The target is prefoldin subunit 4 from Pentapetalae, possibly a single domain of it: MQQGGGSDAEVTWEDQQNINKFGRLNNRFHELEDEIKFAKETNENLEDASNELILTDEEVVRLQIGEVFAHVPKEEVETRIEEMKEANSKNLEKLEEEKESILTQMAELKKILMTKGRFGFK

The starting binder is a nanobody, numbered sequentially along its chain: EVQLVESGGGLVQAGESLRLSCAASGSILFRNLVGWYRQPPGKQREGVAAINSSGKASYAESVKGRFAISKANAKNTVYLQMNSLRPEDTAVYYCKVIRKRGSYWGQGTQVTVSS

Computed backbone of the complex, before any changes:
Amino acid sequence: MQQGGGSDAEVTWEDQQNINKFGRLNNRFHELEDEIKFAKETNENLEDASNELILTDEEVVRLQIGEVFAHVPKEEVETRIEEMKEANSKNLEKLEEEKESILTQMAELKKILMTKGRFGFK
Amino acid sequence: EVQLVESGGGLVQAGESLRLSCAASGSILFRNLVGWYRQPPGKQREGVAAINSSGKASYAESVKGRFAISKANAKNTVYLQMNSLRPEDTAVYYCKVIRKRGSYWGQGTQVTVSS
């Protein structure tokens, strides 16, 4: 690896590591956006299921598990959905925190690389 | 232990309104699914309205457009606004909190609608 100072064509080892880290953070950011979208959709579906269960008169419901139906007491399904909603909400909180951390780190790296004036980061 | 206290029931004439309240003896209504149920004379208990932790409300077809469920999280209270009441709305009304470790029922409040 070549290290040098001061010309448009020269990239230090430290600069190359920062560029690579920015790329990894950017890729993780987009993965996080997809994961966050999925988690929000999952919560919406769980919320709809919970409300529907309150309004049904059946005491035993059919639950599809793969290609098999299981007959489960309604109160057990209600409780299980609330557990899933809580777990998913905690996961969503963690994903949002990681997203904010990534955005902060990317902004810092962008400032460092733009201050050196060598690449077209915007 | 959690205790649920319903209030606001009474005797009213058809077409009038009542607002039921469900208060918790803790601070758990904020994060949990809450349902209002009713038991008409001689019938099984039935779900009437639900409000989840995100504040989304759902209603039985028989009460849509007439009843509204809401939360006052700062007061740890859930309300059921019942408008345009009909004799068939006569029932004991219960609130229920559903959470991951089980559910809790209130003792009920009587609503009687005369024609």
């Amino acid at each position: 690896m070549q290290q040098g100072g001061g010309s448009d064509a020269e990239v230090t080892w430290e600069d190359q590591q920062n560029i690579n880290k920015f790329g990894r953070l950017n890729n993780r950011f987009h993965e996080l956006e997809d994961e966050i979208k999925f988690a929000k959709e999952t919560n919406e579906n769980l919320e709809d299921a919970s409300n529907e269960l309150i309004l049904t008169d059946e005491e035993v419901v059919r639950l599809q598990i793969g290609e098999v139906f299981a007959h489960v007491p309604k109160e057990e399904v209600e409780t299980r959905i609330e557990e899933m909603k809580e777990a998913n909400s905690k996961n969503l909180e963690k994903l949002e925190e990681e997203k904010e951390s990534i955005l902060t780190q990317m902004a810092e790296l962008k400032k460092i690389l733009m201050t050196k004036g060598r690449f077209g980061f915007k | 232990e959690v205790q649920l206290v319903e209030s606001g029931g009474g005797l009213v004439q058809a077409g009038e309104s009542l607002r039921l309240s469900c208060a918790a003896s803790g601070s758990i209504l904020f994060r949990n699914l809450v349902g209002w149920y009713r038991q008409p004379p001689g019938k099984q208990r039935e779900g009437v309205a639900a409000i989840n932790s995100s504040g989304k409300a759902s209603y039985a077809e028989s009460v849509k457009g007439r009843f509204a469920i809401s939360k006052a999280n700062a007061k740890n209270t859930v309300y059921l606004q019942m408008n345009s009441l009909r004799p068939e709305d006569t029932a004991v009304y219960y609130c229920k909190v559903i959470r991951k470790r089980g559910s809790y029922w209130g003792q009920g409040t009587q609503v009687t609608v005369s024609s």

All structures and binding effects described here are computed predictions, not measurements.

In trial 1, introducing A57N, Y59R and G102L into the starting binder lowers its predicted affinity. The original residues only graze target N51, L55 and T79, respectively. The variant cannot be placed reliably on the target, so contacts do not explain the loss. The starting binder remains the working design.

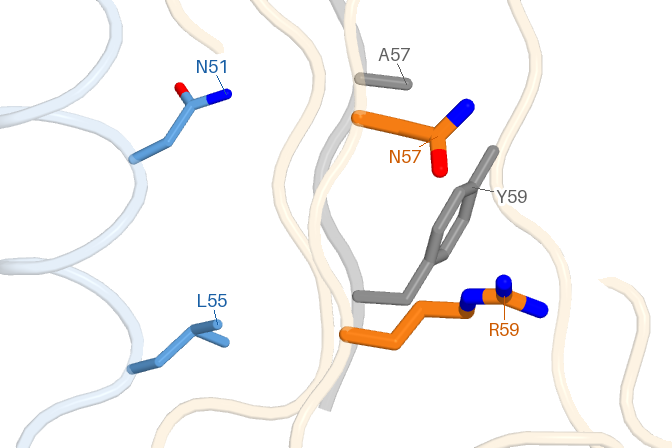
A57N and Y59R near target N51 and L55, with old side chains in gray, new ones in orange and target residues in blue, as in all close-ups. Throughout, dashed lines are the polar contacts of just the one model drawn; the text goes by what most predictions agree on, which may be fewer bonds.

Trial 2 combines N52Y, S54T and K100I, and the predicted verdict is unfavorable. Binder N52 in CDR2 hydrogen-bonds to target E47, which binder S54 just brushes, while K100 in CDR3 lies against target E83 and forms a salt bridge with E86. Isoleucine cannot make that bridge, but with three changes and no dependable model of the complex, the cause stays open.

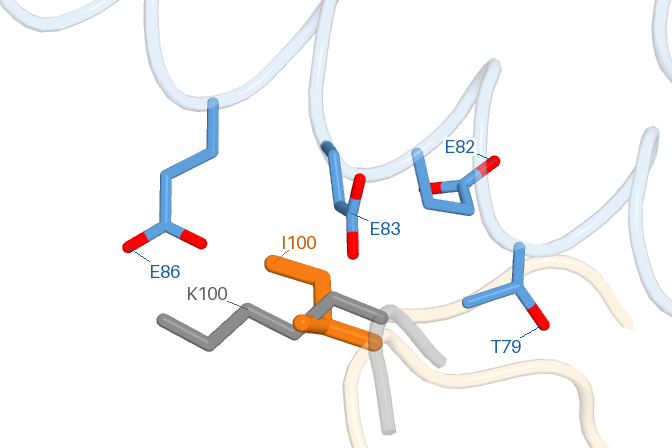
K100I with target T79, E82, E83 and E86.

In trial 3, L33V leaves the nanobody a stronger predicted binder. The CDR1 leucine rests against target S50 and I54. Valine, one carbon smaller, keeps the S50 contact in this model, and the backbone of binder S53 gains a hydrogen bond to target E47. A more compact hydrophobic side chain may let CDR2 settle better against the target helix. L33V enters the working design.

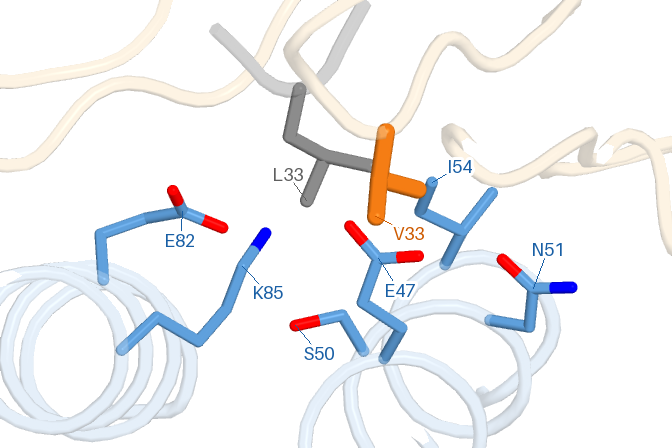
L33V with target E47, S50, N51, I54, E82 and K85.

For trial 4, the model estimates that N32Y leaves binding about unchanged. Asparagine and tyrosine both only skim target E82, so the CDR1 ring finds little to engage. Binder S58 gains contact with target N51, to no evident benefit, and the change is not kept.

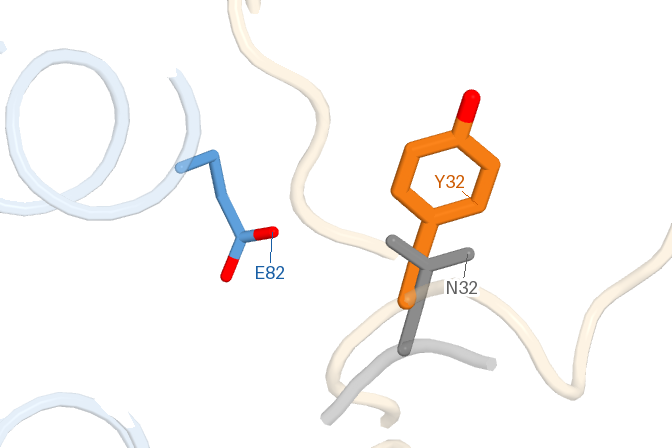
N32Y beside target E82.

Trial 5 examines R31K, and the predicted result is parity with the working design. The CDR1 arginine has no lasting contact with the target, and lysine only brushes target K85. Exchanging two positive side chains at the fringe of the interface seems to matter little, and R31 stays.

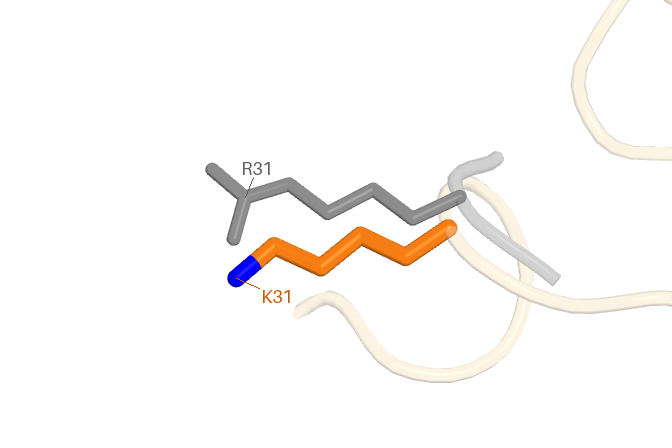
R31K, with no target residue close enough to be drawn.

In trial 6, the N52R variant is predicted to perform far worse than the working design. The asparagine sits against target E47, and arginine might seem a natural partner for a glutamate. Yet the variant has no trustworthy bound position. The long side chain probably does not fit where CDR2 meets the helix, whatever its charge, and N52 is retained.

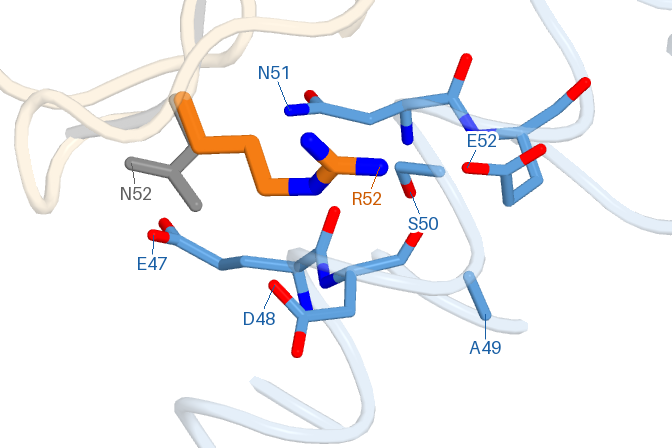
N52R, laid onto the earlier design's pose, with target E47, D48, A49, S50, N51 and E52.

In trial 7, introducing V33S, A50N and R99K sharply lowers predicted affinity. Binder V33 contacts target S50, binder A50 contacts target N51 and I54, and binder R99 lightly touches target T79 and E82. Making two small nonpolar residues polar could spoil the fit around target I54, though no reliable complex emerges to confirm this. The set is dropped.

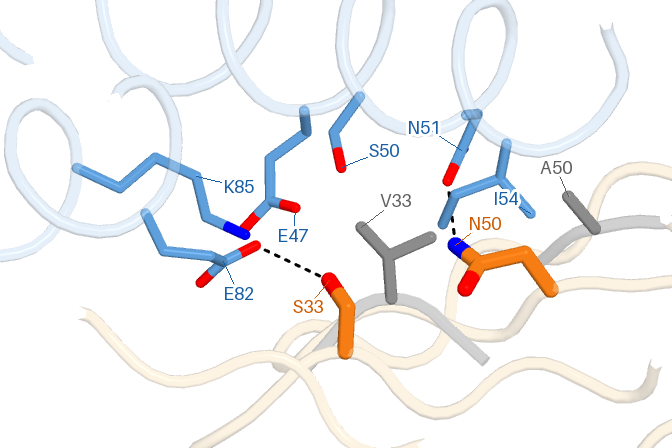
V33S and A50N with target E47, S50, N51, I54, E82 and K85.

Trial 8 brings together S53A, R99E and K100P, and the predicted verdict is favorable. Alanine gives up the serine's hydrogen bonds to target E47, but binder N52 gains a bond to the E47 backbone and contact with target N51, and the backbone of binder S54 bonds to E47. In CDR3, E99 remains as peripheral to target T79 and E82 as arginine was. P100 loses the salt bridge to target E86 while still lying against E82, E83 and E86.

Proline may stiffen CDR3, or CDR2 may sit better, but no single change can be credited. All three join the working design.

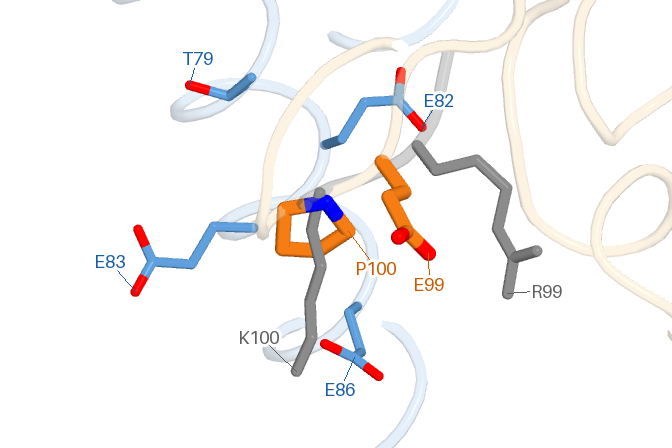
K100P and R99E with target T79, E82, E83 and E86.

In trial 9, V33H, A57H and I98N leave the nanobody a much weaker predicted binder. In the working design, V33 touches target S50, I54 and E82. Histidine keeps the first two and adds a hydrogen bond to target N51, while binder S58 loses its own bond to N51. Position 57 stays marginal. Binder I98 spans target I54, E78, T79 and E82, whereas asparagine reaches only E78 and E82. Lost hydrophobic cover over target I54 is one plausible cause, and none of the changes is kept.

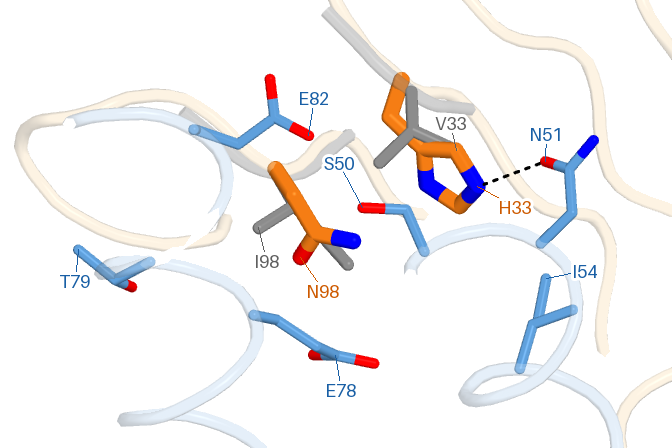
V33H and I98N with target S50, N51, I54, E78, T79 and E82.

For trial 10, the model estimates that N52L, A53V and S103D greatly diminish binding. Leucine cannot reproduce the side-chain hydrogen bond from binder N52 to the backbone of target E47. Valine adds bulk near E47, and aspartate replaces a CDR3 serine bonded to target E75. The variant's placement is too uncertain to separate these effects, and the working design stands.

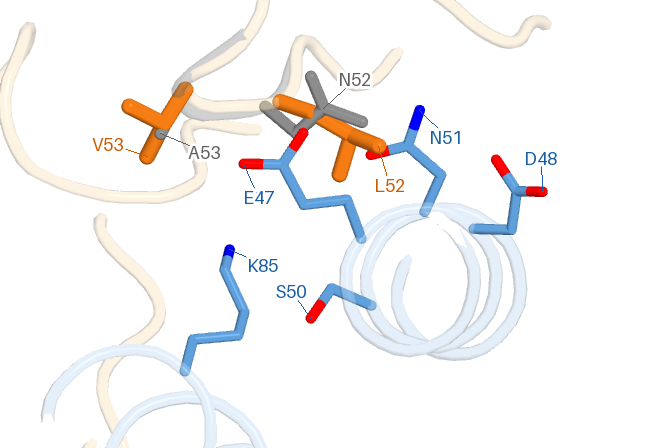
N52L and A53V, laid onto the earlier design's pose, with target E47, D48, S50, N51 and K85.

Trial 11 examines S103D alone, and the predicted result is a loss relative to the working design. The serine's hydrogen bond to target E75 gives way to a negative charge close to both E75 and E78, so repulsion is the likely cause. Binder K96 also ends up near the like-charged target K74, and binder N52 and S54 lose hydrogen bonds to target E47. S103 stays. The loss is smaller than in trial 10, suggesting that the CDR2 changes there add damage of their own.

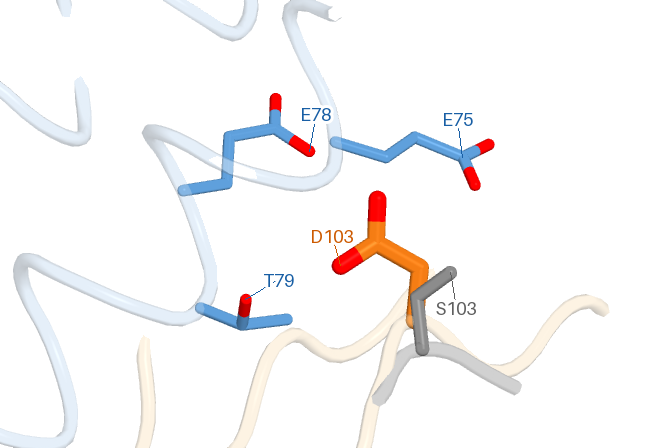
S103D with target E75, E78 and T79.

In trial 12, the variant with A50Y, A53W and S58N is predicted to perform far worse than the working design. Binder A50 fits against target N51 and I54, A53 grazes target E47, and S58 hydrogen-bonds to target N51. Two large rings in place of methyl groups could crowd CDR2 off the helix, but there is no credible bound structure to show it. The changes are discarded.

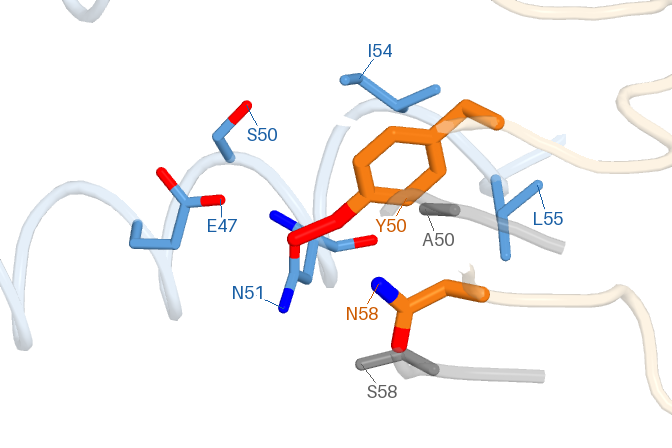
A50Y and S58N with target E47, S50, N51, I54 and L55.

In trial 13, introducing S103H keeps predicted affinity about level. Where serine bonds to target E75, histidine bonds to the E75 backbone and to T79, and leans against E75 and E78. Meanwhile binder N52 loses its bond to the target E47 backbone, and binder I98 loses contact with target T79. Gains and losses may cancel, and serine stays.

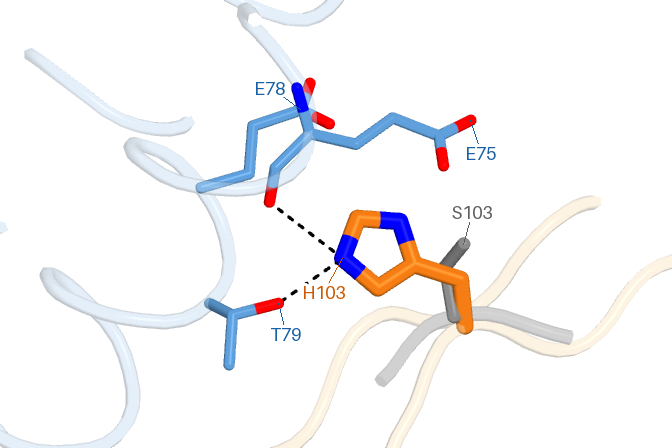
S103H with target E75, E78 and T79.

Trial 14 tests S54I, and the predicted verdict is favorable. The binder's serine makes backbone and side-chain hydrogen bonds to target E47, which isoleucine trades for close side-chain contact. Glutamate has a nonpolar stretch beneath its charged tip, and covering it may be worth more than hydrogen bonds that water can also supply. S54I is carried into the working design.

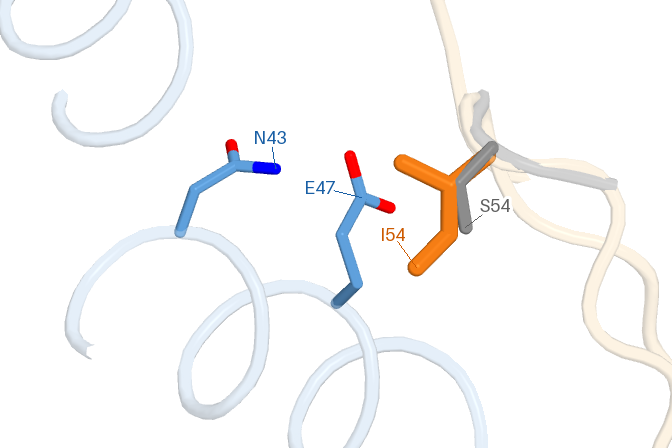
Binder change S54I with target N43 and E47.

In trial 15, S103P leaves the nanobody about as good a predicted binder as before. Proline remains against target E75 but loses the hydrogen bond. Framework residue Y37 gains a bond to the backbone of target I54, and binder K96 comes near target K74. The serine's bond therefore looks dispensable, which supports charge as the problem with aspartate. The change is not adopted.

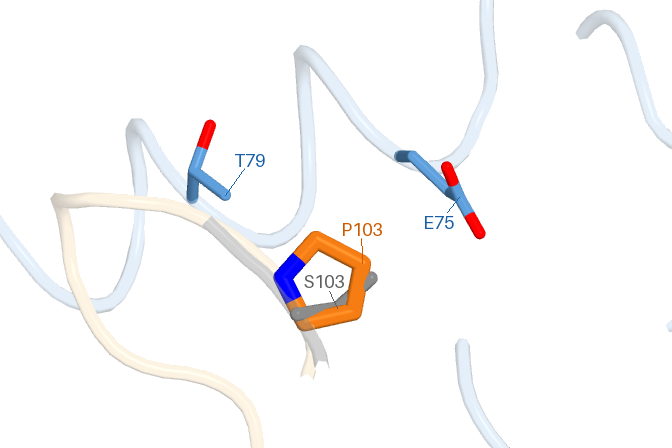
S103P with target E75 and T79.

For trial 16, the model estimates that G35V diminishes binding. The binder's glycine scarcely reaches target I54, and valine makes firm contact with it. However, binder Y37 loses that same isoleucine, and V33 loses target S50 and E82. A new hydrogen bond from binder N52 to target E47 and a salt bridge from K96 to target E75 do not compensate. Valine seems to fill space its neighbors need for a close approach, so G35 stays.

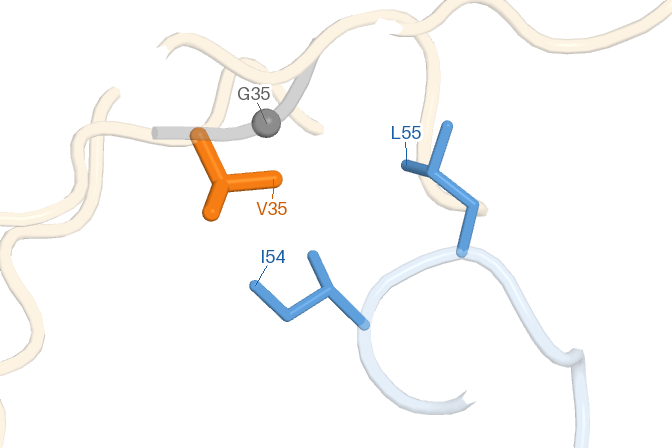
G35V with target I54 and L55.

Trial 17 examines R31K, N32S and I54S, and the predicted result is a loss relative to the working design. Position 31 grazes target E82 either way, while S32 loses the asparagine's faint contact with it. Binder S54 recovers its hydrogen bonds to target E47 in place of the isoleucine's contact. Binder N52 also bonds to E47, and P100 gains contact with target E86. Given trials 5 and 14, reversing S54I is the likeliest cause, though N32S is not tested alone. The working design is unchanged.

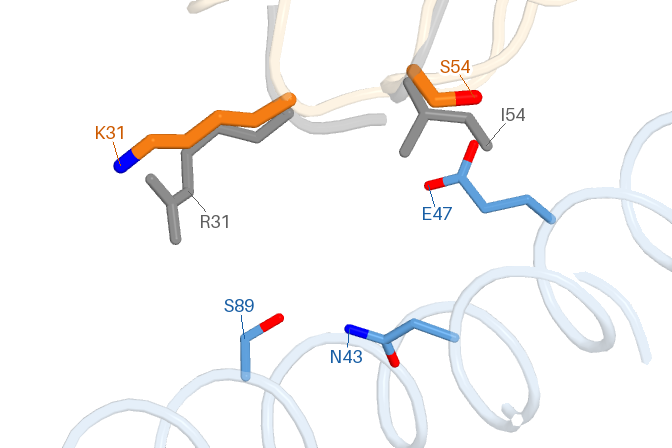
Binder changes I54S and R31K with target N43, E47 and S89.

In trial 18, the variant with A50I, S58Y and P100W is predicted to perform far worse than the working design. Binder I50 adds target L55 to the alanine's N51 and I54 contacts, and Y58 hydrogen-bonds to target D48 as well as N51. But the binder shifts, and W100 has no steady contact where proline met target E82 and E83. Binder V33 loses target S50 and E82, and Y37 exchanges its close fit with target I54 for a bond to that residue's backbone. The added bulk seems to buy local contacts at the expense of overall fit, and the set is dropped.

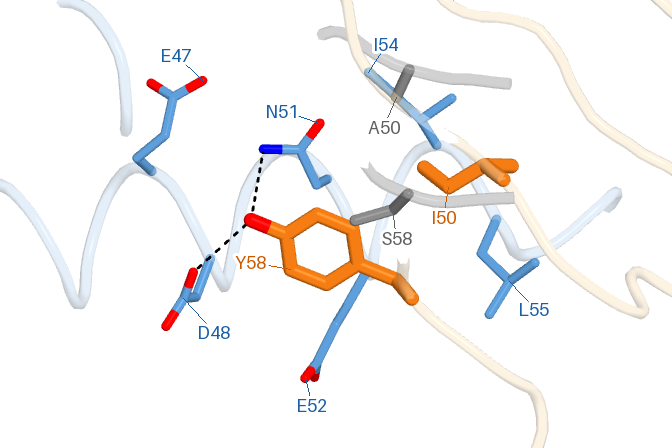
S58Y and A50I with target E47, D48, N51, E52, I54 and L55.

In trial 19, introducing N32Y into the current working design keeps predicted affinity about the same. As in trial 4, both side chains merely brush target E82, and the change is not kept.

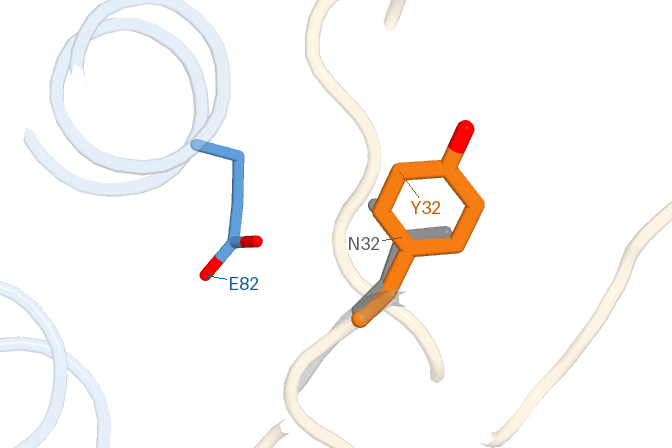
N32Y next to target E82.

The best design overall is the one from trial 14, carrying L33V, S53A, S54I, R99E and K100P. It is predicted to bind far better than the starting nanobody, with moderate confidence in the modelled interface.

Its sequence is: EVQLVESGGGLVQAGESLRLSCAASGSILFRNVVGWYRQPPGKQREGVAAINAIGKASYAESVKGRFAISKANAKNTVYLQMNSLRPEDTAVYYCKVIEPRGSYWGQGTQVTVSS

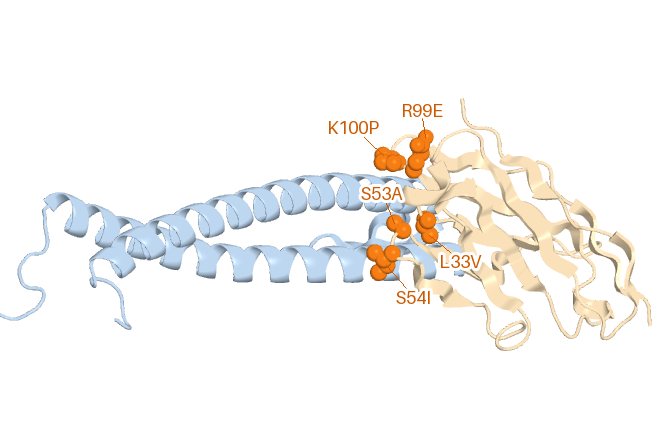
The whole final complex, with the target in pale blue, the binder in pale orange and side chains that differ from the start as orange spheres.

The predictions favor a close fit against two helical stretches of this target, E47 to L55 and E75 to E83. Target I54 is the hydrophobic center, covered by binder V33, Y37, A50 and I98. Compact nonpolar residues suit positions 33 and 50, and glycine at 35 appears to leave needed room. Around target E47, D48 and N51, the favored CDR2 has asparagine at 52 and serine at 58 for hydrogen bonds, a salt bridge from K56 to D48, and alanine at 53 and hydrophobic isoleucine at 54 beside E47.

On the acidic second stretch, binder K96 pairs with target E78, I98 reaches E78, T79 and E82, and P100 lies against E82 and E83. Binder position 103 accepts serine, histidine or proline, while the single changes tried at 31 and 32 matter little.

The predictions argue against negative charge at binder position 103, arginine at 52 and valine at 35. Less certainly, because the changes come in groups, they also disfavor polar residues at 33, 50 and 98 and bulky ones at 50, 53 and 58. Here they favor preserving the overall fit above adding hydrogen bonds or opposite charges.